Researcher: A phenylalanine near the end of the target's chain sits amid several nanobody side chains. The target is a GIY-YIG catalytic domain-containing protein from Ekhidna.

Target: MKNQSADEIFIYVLRLENGMYYVGQTNDLTRRFRNHHSKSSGAEWTRLHRPIEILRRFRTGLNDPDLALKYENECTLRCIHEFGWKNVRGGDYIYVDEEQHYLHLIQDSNLGNCICPVKVKDGIDISTIERCVFTLELEDEKYFVGTTKNLNLAILSELNGRGADWTRIFKPIRLIRVVSVNYDLEFESLHLQELKRAFLKYRCEDVRGGRFNLIHPESHWRMVVLQLEFNF

Starting nanobody: QVQLVETGGGLVQAGGSLRLSCAASGNINDNTPMGWFRQAPGKQRELVAAILQLGRTYYADSVKGRFTISRDNTKGSVYLQMNSLKPEDTAVYYCAATYEDASGERTTYWGRGTQVTVSS

Modelled complex:
Amino acid sequence: MKNQSADEIFIYVLRLENGMYYVGQTNDLTRRFRNHHSKSSGAEWTRLHRPIEILRRFRTGLNDPDLALKYENECTLRCIHEFGWKNVRGGDYIYVDEEQHYLHLIQDSNLGNCICPVKVKDGIDISTIERCVFTLELEDEKYFVGTTKNLNLAILSELNGRGADWTRIFKPIRLIRVVSVNYDLEFESLHLQELKRAFLKYRCEDVRGGRFNLIHPESHWRMVVLQLEFNF
Amino acid sequence: QVQLVETGGGLVQAGGSLRLSCAASGNINDNTPMGWFRQAPGKQRELVAAILQLGRTYYADSVKGRFTISRDNTKGSVYLQMNSLKPEDTAVYYCAATYEDASGERTTYWGRGTQVTVSS
């Protein structure tokens, strides 16, 4: 039975202030935890969110930090799944900026289709969704109905002001409905179907999407009445 | 297959009132969208007022507070009460109704129109 080497690397998970978490690696956990309390050492994330405790630690059986990085990244991604992507940094995933962090995760990890830039209503499973019609809840009880071939990138674009005028005024806060689209030809009909459902459920004046993108309430309502009620 | 017939147009002085009626040959109910459009010489036809599902109504900004749309499902009729008429309201007024068939296809029918002329 091998004893632990003095140089053996641990992967550790810190619980931080503000409901945040940090994942790292070290061969001296006591010293590293102390360093995370330092203004000048530790990580940028742990300077922003003060460490509370070592939540978990794992032996790697490795002495080489470059080899241990794989396990550090795997632990980081598991913590992202468990605690939410906004709340976790570690391994290669250390961008403090929320948008950069999200983009890095979806480009370079297995979590790309499993994380959403906004909250997801209970009961919605986005892990297998490619083509869809989606409904966002926005600020001030407003709603947006869009289409996409990549749900998470579409929602990120709406969140960051690179989407519709409506979602620049009323920021997205939650994904509340997704309808899968099997074929590209179905997009227009399903989009219209979901817009009609939303206009009835939430009130026409609070809903935008597709060609119904005029901001001014009277112009929007006129367009809806003309196109949907009178086929004008 | 559906016929819409407008009545009640005519000549009226500014500030006066008219009531337009539209009789539909098909049955109407609370889910039948019905509306009034108008077309002045040299202009495009525009939506004036509509009565829609769930009691919702639409009025163009230029007629809000002056015009009222209503309907009588038992008589198969829709009405436009026009008060405080202005010369700018001069137009041919058209009735429209949208019916949904058994397959879910929606068809909008139009009346022939009735002339409203408002003199200064």

Modeller: That is Phe230. The target's residues here run from 199 to 232, and the nanobody's are numbered sequentially, without an antibody scheme. All structures and binding effects are computed, so they are plausible guesses rather than measurements.

Researcher: The first step takes the nanobody's Gln53 to Arg in CDR2, where glutamine makes no lasting contact. Is binding worse or better?

Modeller: Better, as predicted, so this becomes the working design. Arg53 reaches the target's Leu200, probably thanks to its length, and framework Glu46 gains a salt bridge with Arg222.

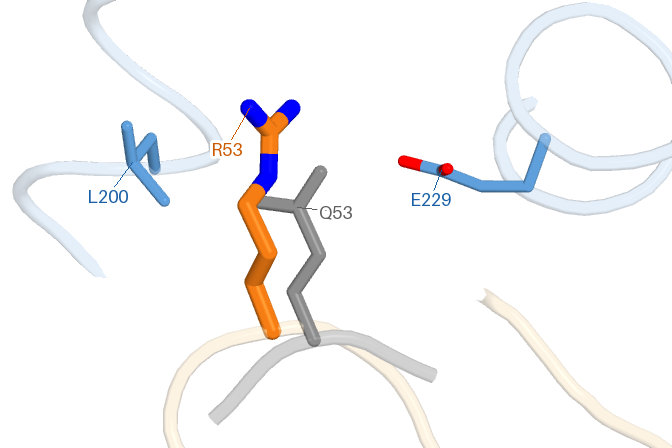
Gln53 to Arg near Leu200 and Glu229, with the old side chain gray, the new one orange and target residues blue. Only one of the repeated predictions is pictured each time, with dashes for its possible hydrogen bonds; some don't hold up in repeat predictions, and the text doesn't count them.

Researcher: In CDR2, Arg56 hydrogen-bonds to the backbone of Phe199, Leu200 and Tyr202, while Tyr58 lies against Cys204, Trp221 and Val225. Do Arg56 to Leu and Tyr58 to Thr make a poorer binder?

Modeller: Yes, a far poorer one in the prediction, with no reliable pose. Leucine's side chain cannot donate hydrogen bonds and threonine covers less surface; either could be responsible.

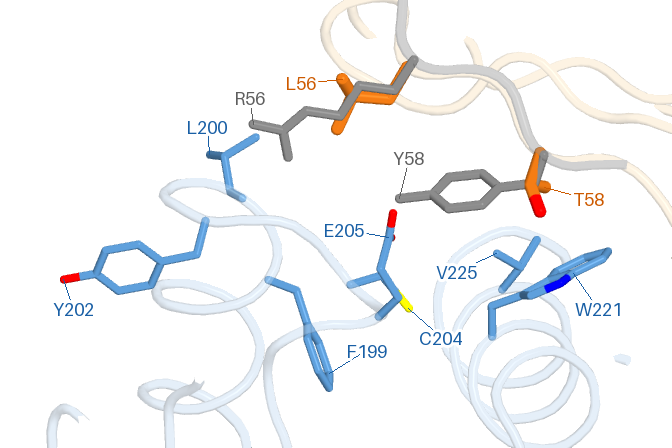
Arg56 to Leu and Tyr58 to Thr, laid onto the earlier pose, near Phe199, Leu200, Tyr202 and Trp221.

Researcher: Leu52 in CDR2 rests on Glu229. Would you keep Leu52 to Glu?

Modeller: Drop it; predicted binding suffers badly. Glu52 hydrogen-bonds to Trp221 but sits close to Glu229, and repulsion between the acids probably outweighs that gain.

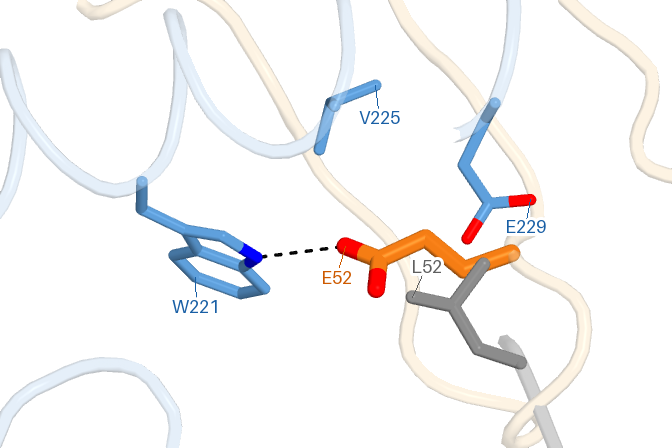
Leu52 to Glu beside Trp221, Val225 and Glu229.

Researcher: Ala50 in CDR2 touches Phe230. Worse or better with Ala50 to Leu?

Modeller: Predicted to be much worse, with no credible complex. There is probably too little room for leucine.

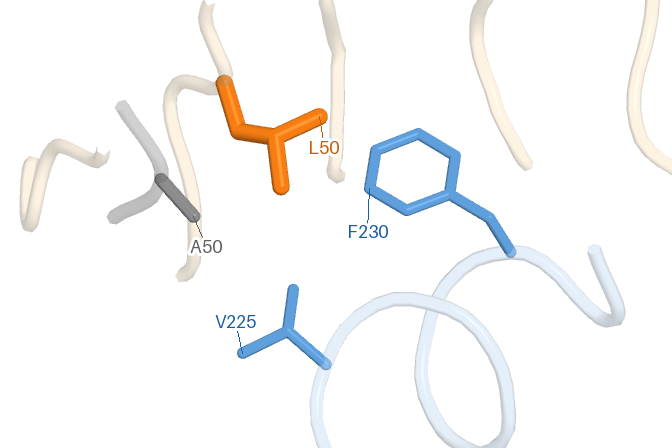
Ala50 to Leu beside Val225 and Phe230.

Researcher: Ala96 in CDR3 also meets Phe230. Does Ala96 to Ile weaken the working design?

Modeller: No, it is modelled as equivalent, and Ala96 stays. Isoleucine reaches Phe232 too, but losses elsewhere, including the Glu46 salt bridge, may offset that.

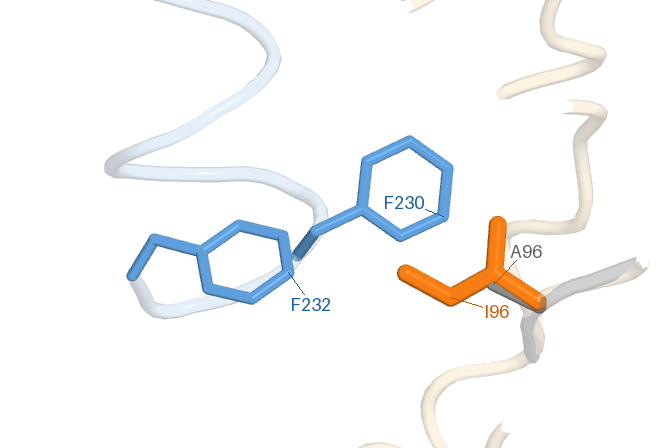
Ala96 to Ile near Phe230 and Phe232, with the old binder laid onto the new pose.

Researcher: Arg53 contacts Leu200, which neighbouring Leu54 only grazes. Keep or drop Arg53 to Ile with Leu54 to Asn?

Modeller: Drop them; expected binding falls. Ile53 meets Glu229 instead, and Asn54 still just brushes Leu200. Losing arginine's reach may matter, though the substitutions aren't separated.

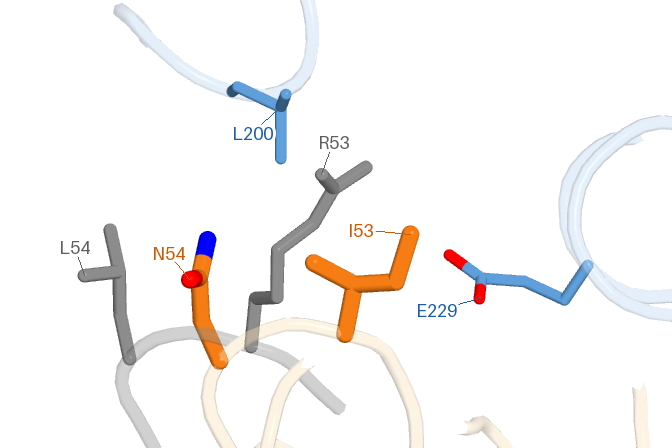
Arg53 to Ile and Leu54 to Asn near Leu200 and Glu229.

Researcher: Pro33 in CDR1 sits against Glu229 and Phe230; Thr98 in CDR3 hydrogen-bonds to Glu229's backbone. How does binding fare with Pro33 to Gln and Thr98 to Ser?

Modeller: Far worse by prediction, with no dependable pose. Proline's compact ring may suit this spot, but either substitution could contribute.

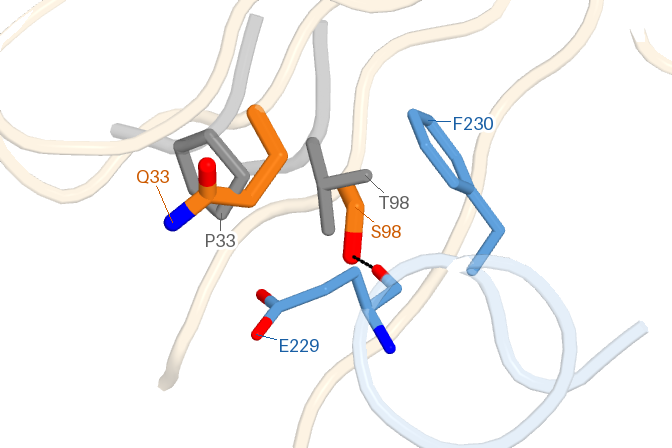
Pro33 to Gln and Thr98 to Ser near Glu229 and Phe230.

Researcher: Back to Arg56 and its backbone hydrogen bonds. Is Arg56 to Glu a poorer binder?

Modeller: Yes, much poorer as computed, and no convincing pose emerges. Arginine probably donates to backbone carbonyl oxygens, which a carboxylate would repel.

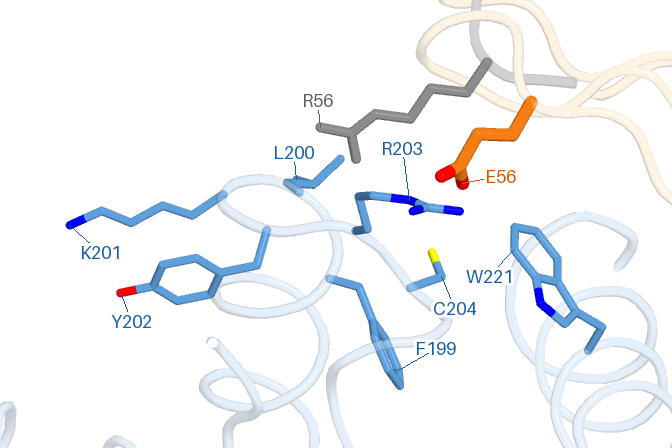
Arg56 to Glu near Phe199, Leu200 and Tyr202.

Researcher: Gly35 in CDR1 scarcely meets Phe230. Would you keep Gly35 to Met together with Arg56 to Leu?

Modeller: Drop them; predicted binding falls steeply, leaving the pose uncertain. Losing Arg56's hydrogen bonds could suffice, so methionine's effect is unknown.

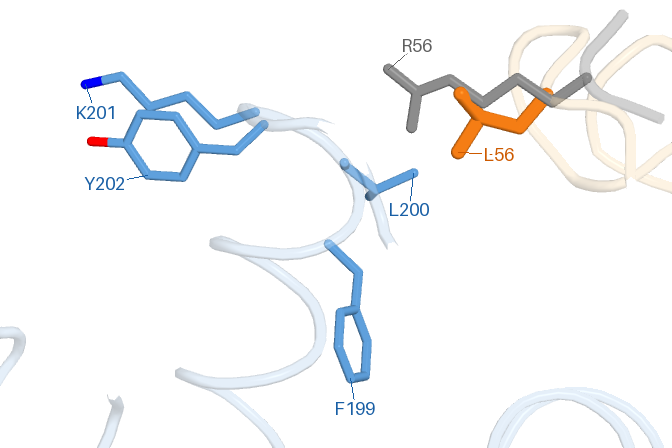
Arg56 to Leu near Phe199, Leu200 and Tyr202.

Researcher: What about Leu52 to Val, at the contact with Glu229: worse or better?

Modeller: Better in the model, and it joins the working design. Valine keeps that contact, while Arg53 gains a salt bridge with Glu229 and Arg106 loses one. A smaller, uncharged side chain may let its neighbours settle more favorably.

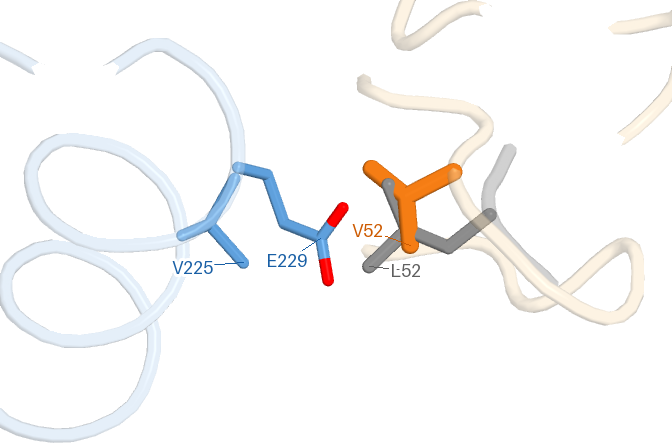
Leu52 to Val beside Val225 and Glu229.

Researcher: Arg53 now pairs with Glu229, and Tyr58 covers Cys204, Trp221 and Val225. Do Arg53 to Asp and Tyr58 to Leu give a weaker binder?

Modeller: Yes, a far weaker one is predicted. Asp53 has no stable contact, and Leu58 touches Trp221, Arg222 and Val225 but misses Cys204. Charge reversal and loss of the ring are both plausible causes.

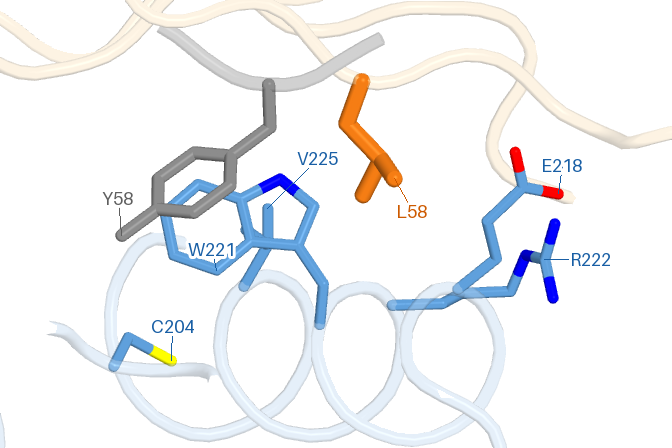
Tyr58 to Leu among Cys204, Trp221, Arg222 and Val225.

Researcher: Leu54 only skims Leu200. Keep or drop Leu54 to Phe?

Modeller: Drop it; modelled binding suffers greatly. The ring finds no lasting partner, and the framework loses contacts with Trp221 and Arg222. Local contacts don't explain so large a fall.

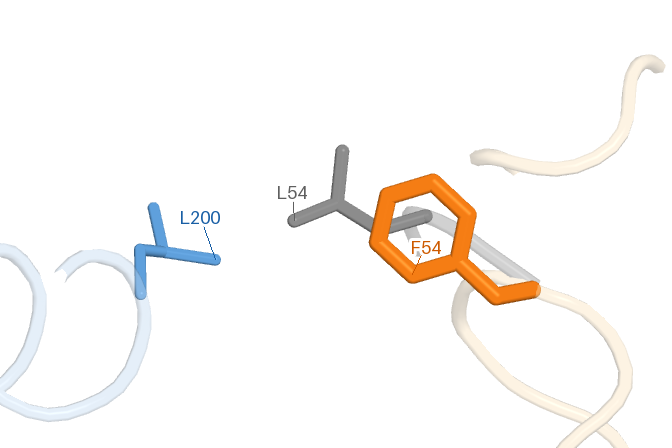
Leu54 to Phe near Leu200.

Researcher: In CDR3, Arg106 hydrogen-bonds to Glu229's backbone and touches Asn231; Thr108 hydrogen-bonds to Phe230's backbone and touches Phe232. Worse or better with Arg106 to Tyr and Thr108 to Leu?

Modeller: Neither; predicted binding is about unchanged, so the working design stands. Tyr106 merely brushes Asn231, while Leu108 lies against both phenylalanines, perhaps compensating for the lost hydrogen bonds.

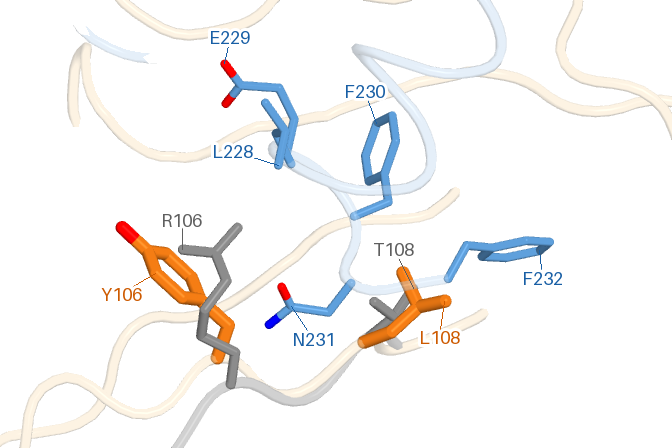
Arg106 to Tyr and Thr108 to Leu near Glu229, Phe230, Asn231 and Phe232.

Researcher: Arg53 has its salt bridge, whereas Ala102 in CDR3 has no regular partner. Is Arg53 to Ile with Ala102 to Pro a poorer binder?

Modeller: Yes, far poorer by prediction. Ile53 hardly reaches Leu200 or Glu229, and Pro102 makes no stable contact. The missing salt bridge may matter, but proline could also distort the loop.

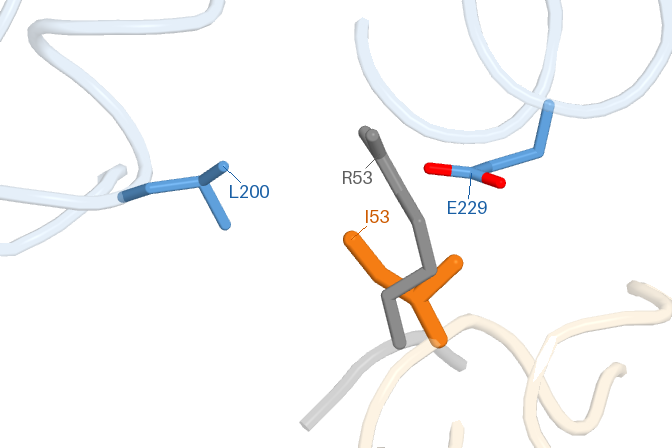
Arg53 to Ile near Leu200 and Glu229.

Researcher: Would you keep Arg106 to Ser alone, where arginine meets Glu229 and Asn231?

Modeller: Drop it; computed binding declines. Serine loses the backbone hydrogen bond and only grazes Asn231, probably because it is too short.

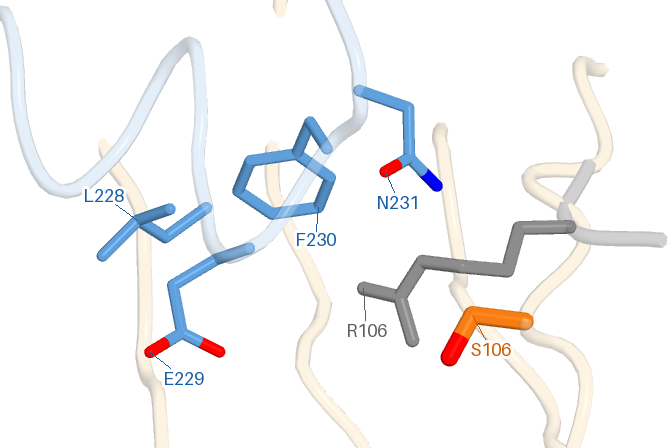
Arg106 to Ser near Glu229 and Asn231.

Researcher: Thr98 now rests on Phe230, which Met34 in CDR1 just brushes. Is binding worse or better with Met34 to Ile and Thr98 to Ser?

Modeller: Predicted to be worse. Ile34 remains marginal, and Ser98 hydrogen-bonds to Glu229's backbone instead of resting on Phe230. Threonine's methyl may help there, though neither substitution is isolated.

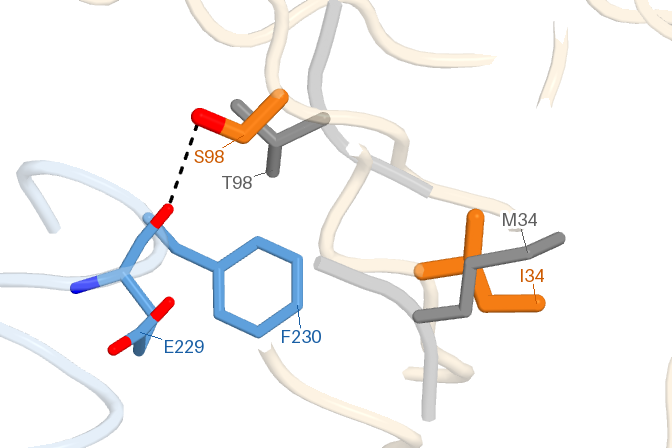
Met34 to Ile and Thr98 to Ser near Glu229 and Phe230.

Researcher: Arg106 and Thr108 still hold the backbone of Glu229 and Phe230. Do Arg106 to Lys and Thr108 to Ser make a poorer binder?

Modeller: No, a better one is predicted, and both are carried forward. Lys106 hydrogen-bonds to Leu228's backbone and still touches Asn231, Ser108 preserves threonine's contacts, and Thr98 gains a hydrogen bond to Phe230's backbone. The pair may fit this stretch better, but the credit cannot be divided.

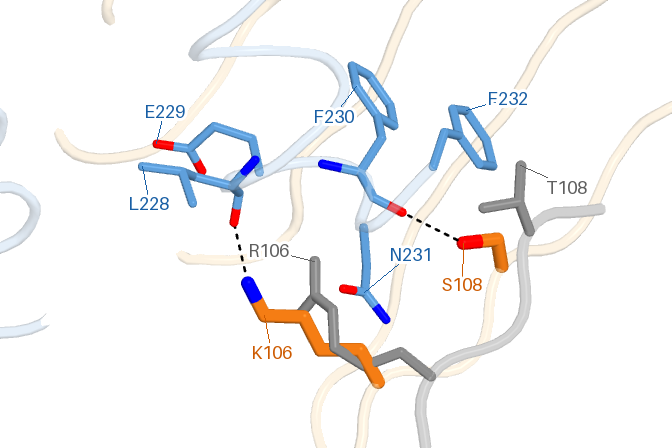
Arg106 to Lys and Thr108 to Ser along Leu228, Phe230, Asn231 and Phe232.

Researcher: Which design is best overall?

Modeller: The one combining Gln53 to Arg, Leu52 to Val, Arg106 to Lys and Thr108 to Ser. It is predicted to bind far better than the start, with a confidently modelled interface.

Sequence: QVQLVETGGGLVQAGGSLRLSCAASGNINDNTPMGWFRQAPGKQRELVAAIVRLGRTYYADSVKGRFTISRDNTKGSVYLQMNSLKPEDTAVYYCAATYEDASGEKTSYWGRGTQVTVSS

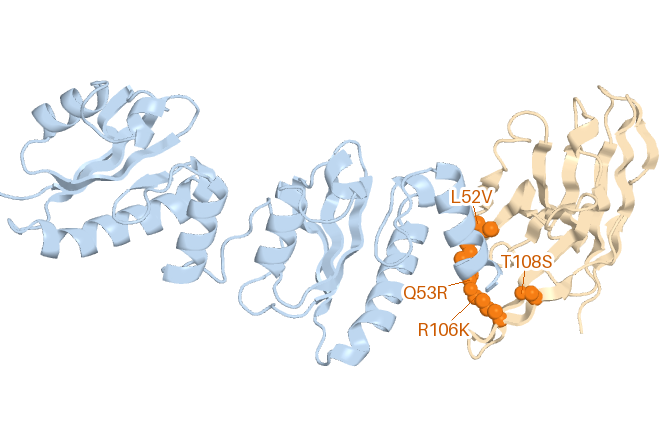
The final complex, target pale blue and nanobody pale orange, with side chains that differ from the start as orange spheres.

Researcher: What does this target want from a binder?

Modeller: The predictions favor compact side chains against Phe230, as in Pro33, Ala50 and Thr98, with larger hydrophobic ones nearby: Phe37 and Trp110 on Phe232, and Leu47 and Tyr58 on Trp221. They favor hydrogen-bond donors for the target's backbone, especially Arg56 at Phe199, Leu200 and Tyr202, along with the Lys106 and Ser108 pair at Leu228 and Phe230. Position 52 suits a small nonpolar residue, and 53 a long arginine within reach of Leu200 and Glu229. Glu46's salt bridge with Arg222 disappears in many weaker variants, though also in an equivalent one.

The predictions disfavor acids at 52 and 56, leucine's bulk at 50, phenylalanine at 54 and a lone change to serine at 106.